# Reading a nanobody interface, round by round

## The two chains and the site

The target is a ubiquitin-like domain-containing protein from Streblomastix strix, and the sequence may be one domain of it. The binder is a nanobody, numbered here sequentially along its chain rather than by an antibody scheme.

Target sequence: MKALNLGVKVNQRQTQFNLLVVQNMEVKYLRTRIAAQLDASPDQIYLTFQKKEVSDKNRDGQDNTLLDYNIRGNCWVQAQVVEAEGLKL

Starting binder sequence: QVQLQESGGGLVQAGGSLRLSCAASGSTSSIDAIGWYRQAPGKLRELVAAISSSGSTDYADSVKGRFTISRDNAKNTVYLQMNSLKAEDTAVYYCNALVIRPRRVYDYWGQGTQVTVSS

Predicted starting complex, target first:
Amino acid sequence: MKALNLGVKVNQRQTQFNLLVVQNMEVKYLRTRIAAQLDASPDQIYLTFQKKEVSDKNRDGQDNTLLDYNIRGNCWVQAQVVEAEGLKL
Amino acid sequence: QVQLQESGGGLVQAGGSLRLSCAASGSTSSIDAIGWYRQAPGKLRELVAAISSSGSTDYADSVKGRFTISRDNAKNTVYLQMNSLKAEDTAVYYCNALVIRPRRVYDYWGQGTQVTVSS
């Protein structure tokens, strides 16, 4: 288990912050912690890394981890807060 | 349950050093990682240093080479050694503990300690 300093860029707010995570942390917990920082619900948080959507679960319904996306220390994920009525996935 | 208490903050001249302590009590064997965050007025809280239960460490680029995180397991205490302090290091510093369980992640926070670096 490795502790990581993960950067989060919030594109529509022109803000950024860093979070303590661990490499085997499930993506759903990262989403929840980002949502809490932004005073939003987790289902409002759209996450990408290297232009790829970061999803809570894979095709088989198994929980993804930060390691599954090769998310490492000193890197940045992008976050967008999406309004519920405007959500188009 | 985990309780955290920070200490060691204060006023220091630029170029100086301080050592912050984060004393943990309660269910301390369950802690998976401890981090030091800082928050300056009008800014978001930012992580500056982290240490895991396995002893792995990571740092923000802005403090790398100047700050060192370490722990003393016998005392359930994590330290932040801050050297070559700059005015931009002025902030309230918070200790955070992560406890990771199958259905939930718990965050525990201390009350913070003020670090002020005079130029």
């Amino acid at each position: 288990m490795k502790a990581l300093n993960l950067g989060v860029k919030v594109n529509q707010r022109q803000t950024q912050f860093n979070l303590l995570v661990v490499q085997n942390m499930e993506v759903k917990y990262l989403r929840t912690r980002i949502a809490a920082q932004l005073d939003a619900s987790p289902d409002q948080i759209y996450l990408t890394f290297q232009k790829k959507e970061v999803s809570d679960k894979n095709r088989d319904g198994q929980d993804n981890t930060l390691l599954d996306y090769n998310i490492r220390g000193n890197c940045w994920v992008q976050a967008q807060v999406v309004e519920a009525e405007g959500l188009k996935l | 349950q985990v309780q955290l208490q920070e200490s060691g903050g204060g006023l220091v001249q630029a170029g100086g050093s301080l050592r912050l302590s984060c004393a943990a009590s309660g269910s301390t064997s369950s802690i998976d990682a401890i981090g030091w965050y800082r928050q300056a007025p009008g800014k978001l809280r930012e992580l500056v240093a982290a240490i895991s239960s396995s002893g792995s460490t990571d740092y923000a680029d802005s403090v790398k080479g100047r700050f060192t995180i370490s722990r003393d397991n016998a005392k359930n205490t994590v330290y932040l050694q801050m050297n070559s302090l700059k005015a931009e290091d002025t902030a309230v510093y918070y200790c955070n503990a992560l406890v990771i369980r199958p259905r939930r992640v718990y965050d525990y926070w201390g009350q913070g300690t003020q670090v002020t670096v005079s130029s």

No experiment stands behind what follows: the structures and the outcomes alike are computed predictions.

In the starting model, the binder lies across target strand residues such as A3, N5, F17 and L20, and reaches the helix at Y29 and R33. CDR1 and CDR2 mostly cover the strands, with M1 beside them. CDR3 spans L20 and V22 and continues to the helix. Framework residues Y37, L44 and L47 add contacts with F17, N18, L19 and L20.

Each round tries two mutations together on the baseline, the best design so far. A pair that is predicted to do better becomes part of the baseline; any other pair is dropped.

## CDR1 and CDR2 on the strands

Consider G35D/A50S, in CDR1 and CDR2. Does it raise, lower, or preserve binding to the target?

Result: Lowers it, by a wide margin in the prediction, so the baseline stands. G35 and A50 both lightly touch the target's L20. The variant has no reliable modelled pose, so its new contacts are unknown. A likely reason is that aspartate brings bulk and charge to a spot beside a greasy leucine, though the round cannot separate it from A50S.

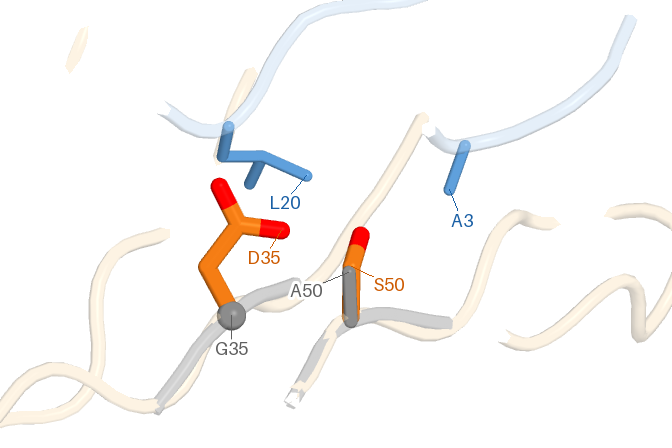
Close-up of G35D/A50S laid onto the earlier design's pose, with the old side chains in gray, the new ones in orange, and target residues A3 and L20 in blue. Only one of the repeated predictions is pictured each time, with dashes for its possible hydrogen bonds; the description keeps to bonds found in a majority of the models.

Might the D58H/V105S variant, changed in CDR2 and CDR3, be expected to bind the target more poorly?

Result: Yes, poorer binding is predicted, and the baseline is kept. D58 hydrogen-bonds to the backbone of target N5 and rests against that residue, while V105 lies against Y29 on the helix. The model does not place either replacement with confidence. Serine is smaller and more polar than valine, which may suit Y29 less well, but the loss could equally come from D58H.

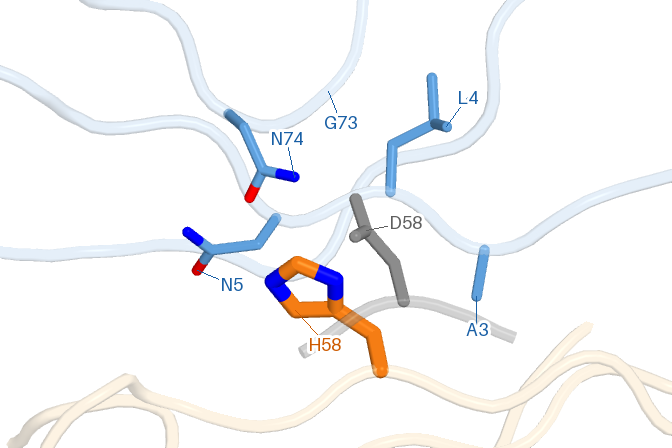
Close-up of D58H, with target residues A3, L4, N5, G73 and N74.

True or false: A33I/S54E, in CDR1 and CDR2, would cost the binder some of its binding to the target.

Result: True, a loss of binding is predicted, and neither mutation is carried forward. A33 sits against target L20, and S54 makes slight contact with M1. With no dependable pose for the variant, the cause stays open. One inference is that isoleucine is too bulky for the space alanine fills at L20.

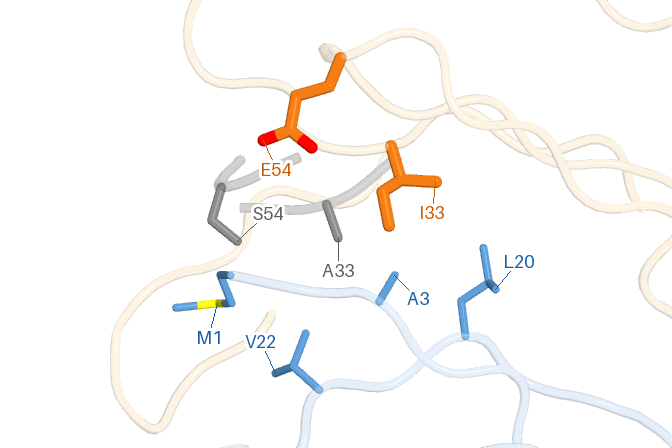
Close-up of A33I/S54E, with target residues M1, A3, L20 and V22.

Consider I51V/Y59R, both in CDR2. Does it raise, lower, or preserve binding to the target?

Result: Preserves it, according to the prediction, so the baseline is left unchanged. Position 51 grazes target A3 with either side chain. At position 59, tyrosine touches N5 only lightly, while in the variant the backbone of R59 hydrogen-bonds to N5. That bond does not use the arginine side chain, which may be why so large a swap changes so little.

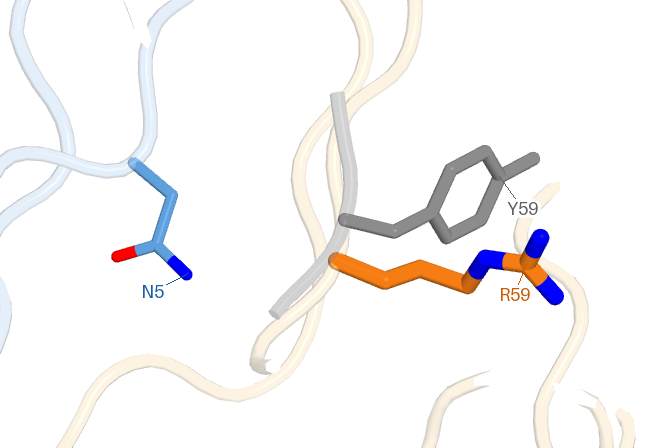
Close-up of Y59R, with target residue N5.

Might the S56R/R101N variant, changed in CDR2 and CDR3, be expected to bind the target more poorly?

Result: Yes, weaker binding is predicted, and the baseline remains. S56 lightly touches target K2 and A3, whereas R101 has no steady contact with the target. The variant's pose is not trustworthy. Arginine would put a positive charge near the positive K2, a plausible source of repulsion, although R101N changes at the same time.

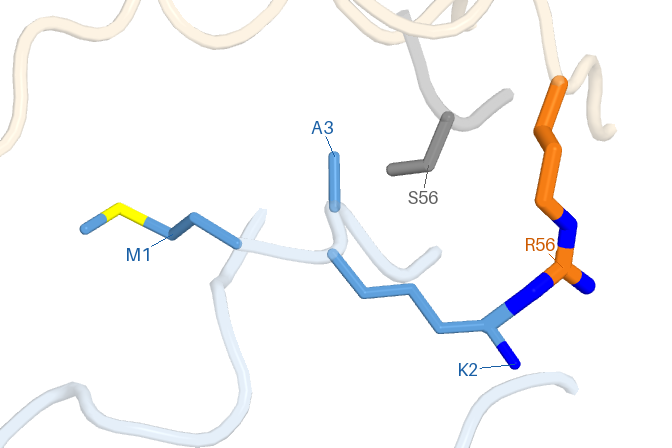
Close-up of S56R, with target residues M1, K2 and A3.

## CDR3 toward the helix, CDR1 and CDR2 beside L20

True or false: L98N/D107N, both in CDR3, would cost the binder some of its binding to the target.

Result: True, and the predicted loss is large; both mutations are dropped. L98 packs against target L20, and D107 forms a salt bridge with R33. Asparagine is polar where leucine was greasy, and neutral where aspartate was charged, so both contacts probably suffer. The round does not show which matters more, and the variant has no confident pose.

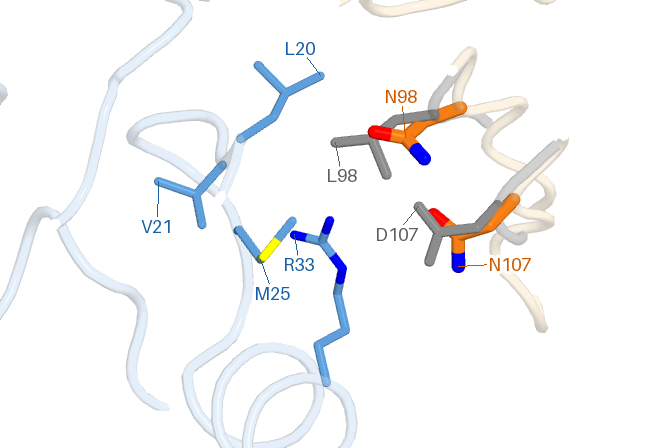
Close-up of L98N/D107N laid onto the earlier design's pose, with target residues L20, V21, M25 and R33.

Consider R103H/V105A, two CDR3 mutations near the helix. Does it raise, lower, or preserve binding to the target?

Result: Raises it, in the prediction, and both mutations join the baseline. R103 only brushes target Y29; H103 hydrogen-bonds to Y29 through its backbone and also bonds to D63. A105 still packs against Y29, as V105 did, and L98 now reaches M25. The added contacts fit the gain, but its split between the two mutations is unknown.

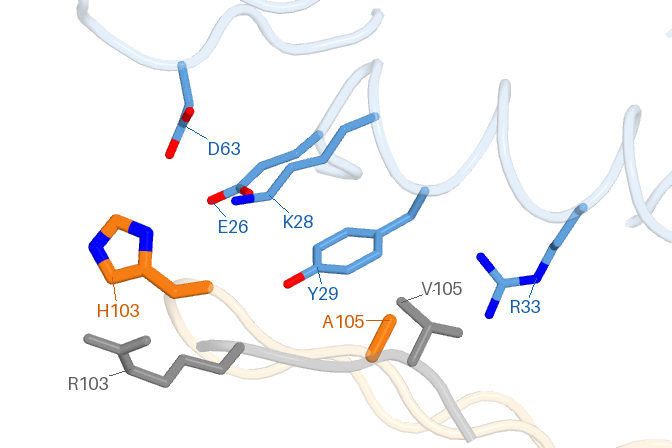
Close-up of R103H/V105A, with target residues E26, K28, Y29, R33 and D63.

Might the G35L/S52F variant, changed in CDR1 and CDR2, be expected to bind the target more poorly?

Result: Yes, much poorer binding is predicted, and the baseline holds. G35 lightly touches target L20. S52 hydrogen-bonds to the backbone of M1 and packs against K2 and A3. Leucine and phenylalanine are both far larger than what they replace, so crowding is a fair inference, but no reliable pose shows it.

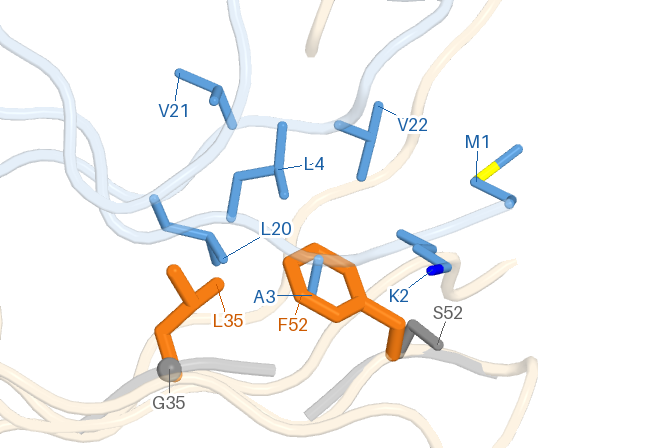
Close-up of G35L/S52F laid onto the earlier design's pose, with target residues M1, K2, A3, L4, L20, V21 and V22.

True or false: A105G/D107N, both in CDR3, would cost the binder some of its binding to the target.

Result: True, with a large predicted loss, and the baseline keeps A105 and D107. A105 packs against target Y29, and D107 pairs with R33. Glycine has no side chain to offer Y29, and asparagine lacks the charge for a salt bridge. Either could contribute; the variant's own contacts are not modelled confidently.

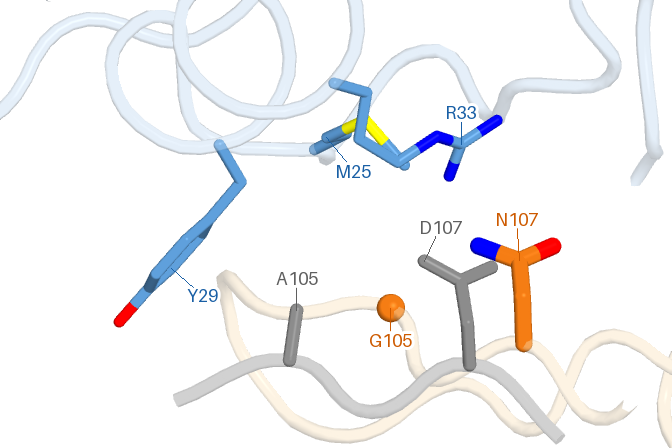
Close-up of A105G/D107N, with target residues M25, Y29 and R33.

Consider R104K/D107S, again in CDR3. Does it raise, lower, or preserve binding to the target?

Result: Lowers it, and by a large predicted step, so neither mutation is kept. R104 hydrogen-bonds to target Y29 through its backbone, and D107 holds its salt bridge with R33. Lysine keeps arginine's positive charge, while serine removes aspartate's negative one, which makes D107S the likelier culprit. The pair is not separated, and the pose is uncertain.

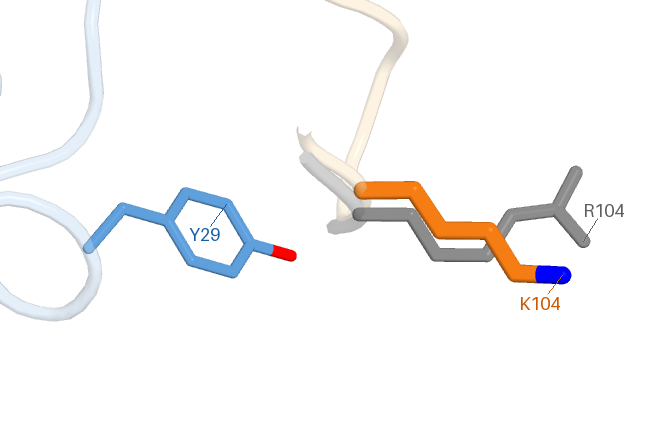
Close-up of R104K, with target residue Y29.

Might the I51V/R104D variant, changed in CDR2 and CDR3, be expected to bind the target more poorly?

Result: No; binding is predicted to be similar, and the baseline is not replaced. V51 touches target A3 as lightly as I51 does. D104 keeps the backbone hydrogen bond to Y29 even though the side chain's charge has flipped, which suggests that the side chain matters little here. Binder Y37 also gains a contact with L19.

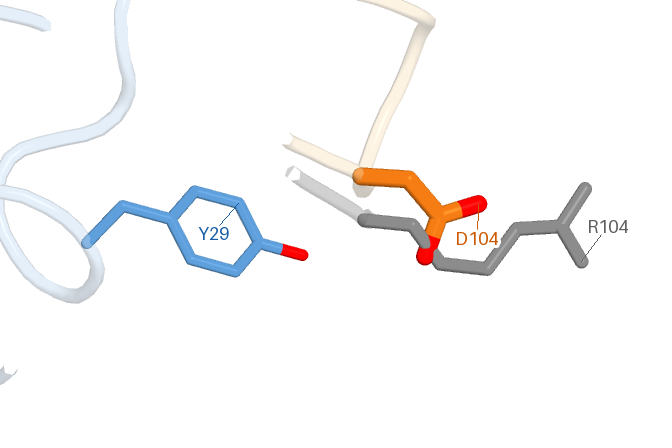
Close-up of R104D, with target residue Y29.

## Across the strands, from N5 to M25

True or false: I34P/D58V, in CDR1 and CDR2, would cost the binder some of its binding to the target.

Result: True, and heavily so in the prediction; the baseline stays. I34 makes slight contact with target L20, while D58 bonds to the backbone of N5 and packs on it. Valine's side chain cannot hydrogen-bond, so that link is probably lost. Proline may also disturb CDR1, and without a dependable pose the two effects cannot be told apart.

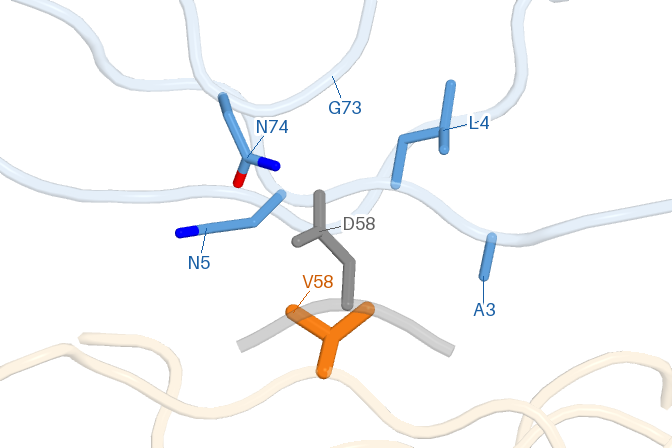
Close-up of D58V, with target residues A3, L4, N5, G73 and N74.

Consider A33P/I51V, in CDR1 and CDR2. Does it raise, lower, or preserve binding to the target?

Result: Lowers it, with a large predicted drop, and both mutations are left out. A33 packs against target L20; I51 just grazes A3. I51V appears in two earlier pairs that are predicted to be neutral, so suspicion falls on A33P. Proline restricts the backbone and may distort CDR1, though the variant has no confident pose to confirm it.

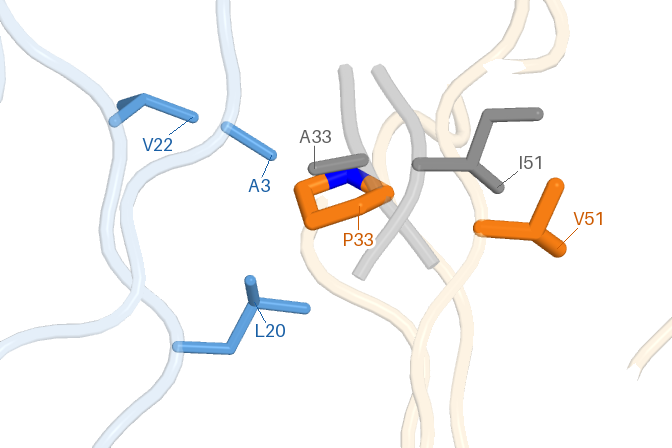
Close-up of A33P/I51V, with target residues A3, L20 and V22.

Might the D32T/L98F variant, changed in CDR1 and CDR3, be expected to bind the target more poorly?

Result: No; it is predicted to bind better, and T32 and F98 enter the baseline. D32 packs against target M1, whereas T32 packs against V22. L98 covers L20, V21, V22 and M25; F98 gives up the first two but keeps V22 and M25 and adds R33. The broad aromatic ring probably suits this mixed surface. D58 also gains contact with L4, and the credit remains shared.

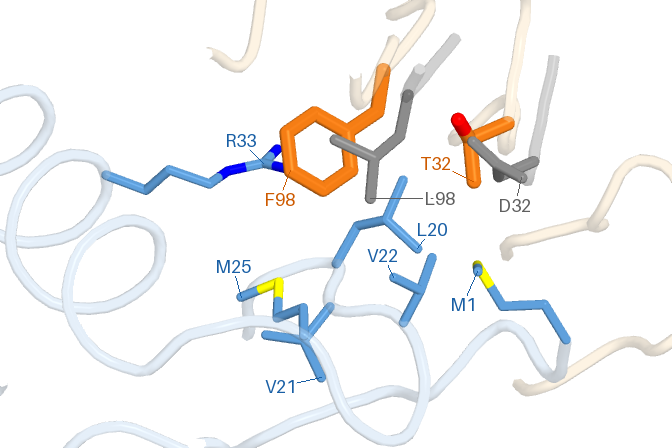
Close-up of D32T/L98F, with target residues M1, L20, V21, V22, M25 and R33.

True or false: G35D/S52Y, in CDR1 and CDR2, would cost the binder some of its binding to the target.

Result: True, a large loss is predicted, and the baseline is unchanged. G35 sits lightly by target L20, and S52 bonds to the backbone of M1 and packs on A3. Both replacements are bulkier, and crowding is again the simplest inference. The pose is unreliable, and neither mutation is isolated.

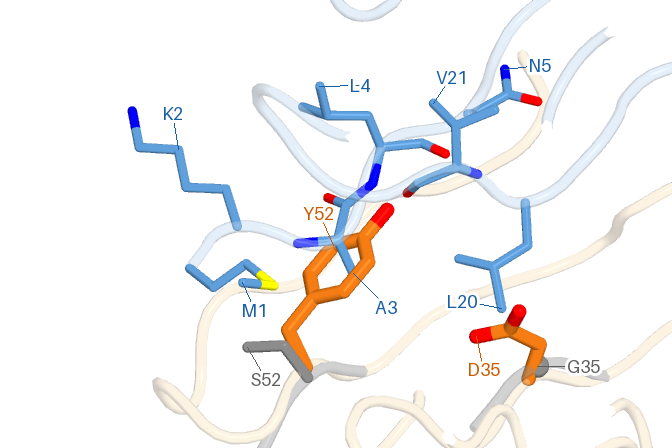
Close-up of G35D/S52Y laid onto the earlier design's pose, with target residues M1, K2, A3, L4, N5, L20 and V21.

Consider N96D/F98L, both in CDR3. Does it raise, lower, or preserve binding to the target?

Result: Lowers it, by a large predicted margin, so N96 and F98 stay. D96 touches target L20 and R33 as lightly as N96 does. L98 packs on L20 but loses the contacts F98 has with V22, M25 and R33. That loss may contribute, yet earlier baselines carried L98, so it hardly accounts for the whole drop. The contacts leave the rest unexplained.

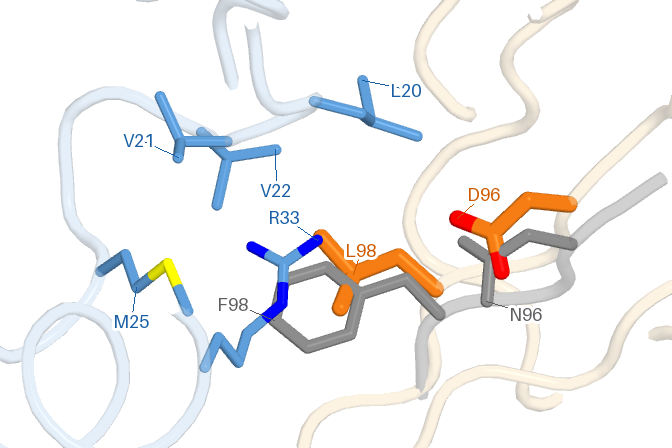
Close-up of N96D/F98L, with target residues L20, V21, V22, M25 and R33.

## The edge of CDR2 and the tip of CDR3

Might the S56N/R104M variant, changed in CDR2 and CDR3, be expected to bind the target more poorly?

Result: No; better binding is predicted, and both mutations are carried forward. N56 keeps what S56 has: packing on target K2 and a hydrogen bond to the backbone of A3. M104 keeps the backbone bond to Y29. Elsewhere, A60 gains N18 and I100 gains V22, while S54 loses its bond to the backbone of M1. These small shifts do not clearly explain the gain.

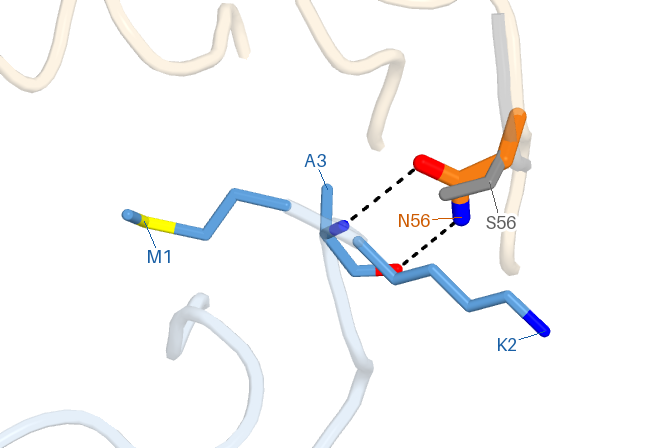
Close-up of S56N, with target residues M1, K2 and A3.

True or false: I34T/H103R, in CDR1 and CDR3, would cost the binder some of its binding to the target.

Result: True, some loss is predicted, and the baseline keeps I34 and H103. T34 touches target L20 as lightly as I34 does. R103 even gains a backbone hydrogen bond to Y29, and T32 gains M1, while A60 loses N18. The contacts therefore do not account for the drop. Threonine is more polar than isoleucine, which may count against it near L20.

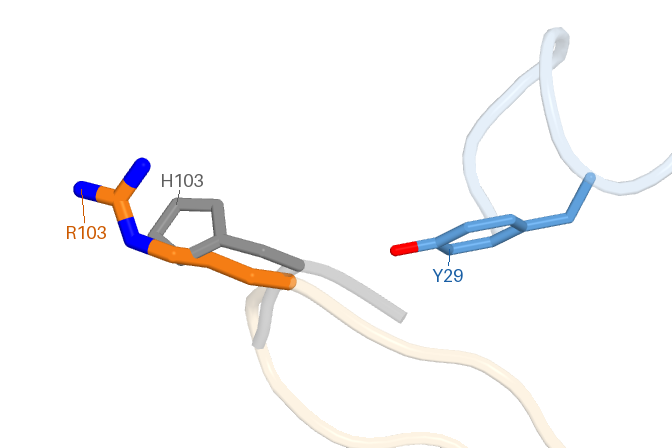
Close-up of H103R, with target residue Y29.

Consider P102G/H103R, neighbours in CDR3. Does it raise, lower, or preserve binding to the target?

Result: Lowers it, with a large predicted loss, and neither mutation is kept. R103 now packs on target E26 and forms a backbone-to-backbone hydrogen bond with it, and G102 shifts from Y29 to N24. Meanwhile Y37 loses its packing on L20, D58 its packing on N5, and Y59 its backbone bond to N5, although A50 gains L20. Glycine is more flexible than proline, which may let the loop move, at the expense of contacts on the strands.

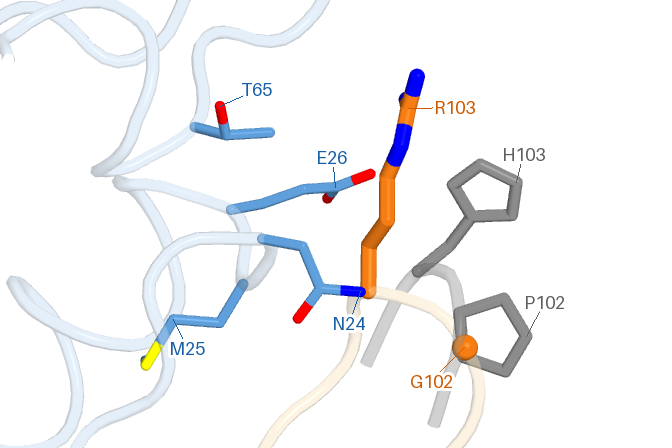
Close-up of P102G/H103R, with the old binder laid onto the new pose and target residues N24, M25, E26 and T65.

The best design is therefore the baseline set by S56N/R104M. It differs from the start by D32T, S56N, L98F, R103H, R104M and V105A, and it is predicted to be far better than the starting binder, with a confidently modelled interface.

Final binder sequence: QVQLQESGGGLVQAGGSLRLSCAASGSTSSITAIGWYRQAPGKLRELVAAISSSGNTDYADSVKGRFTISRDNAKNTVYLQMNSLKAEDTAVYYCNAFVIRPHMAYDYWGQGTQVTVSS

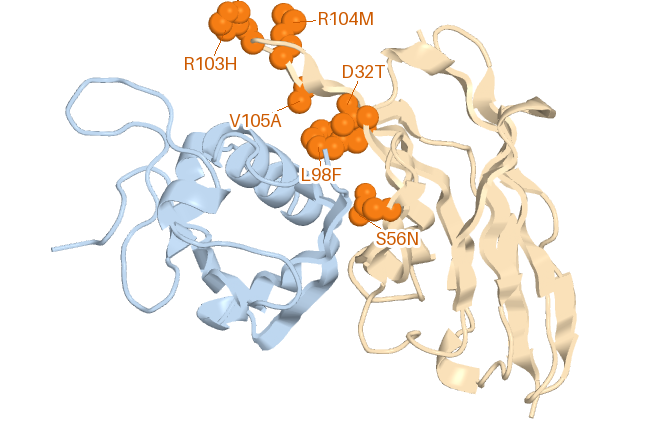
The whole final complex, with the target in pale blue, the binder in pale orange, and the side chains that differ from the start as orange spheres.

## What this target wants from a binder

The predictions favor a binder that covers the strands and holds the helix at once. Around target L20, they favor small residues at G35 and A33: every larger or more rigid replacement tried there comes with a loss, though always alongside a second mutation. S52 also looks best kept small, since both aromatic replacements fall in poor pairs.

At N5, D58 is worth keeping for its side-chain bond to the target backbone. Near K2, asparagine or serine at position 56 is a safer choice than arginine, whose positive charge may be unwelcome.

In CDR3, position 98 wants a greasy side chain, with phenylalanine favored over leucine for reaching V22, M25 and R33, and asparagine best avoided. D107 should keep its negative charge opposite R33; all three pairs that remove it are predicted to do much worse. Alanine at 105 suits Y29, while glycine and serine appear in losing pairs. Position 104 tolerates varied side chains, consistent with its contact coming from the backbone. Histidine looks preferable to arginine at 103, and P102 is best left alone, though neither is tested by itself.

Framework residues Y37, L44 and L47 also carry contacts with F17, N18, L19 and L20. They are never varied here, so keeping them is prudent rather than proven.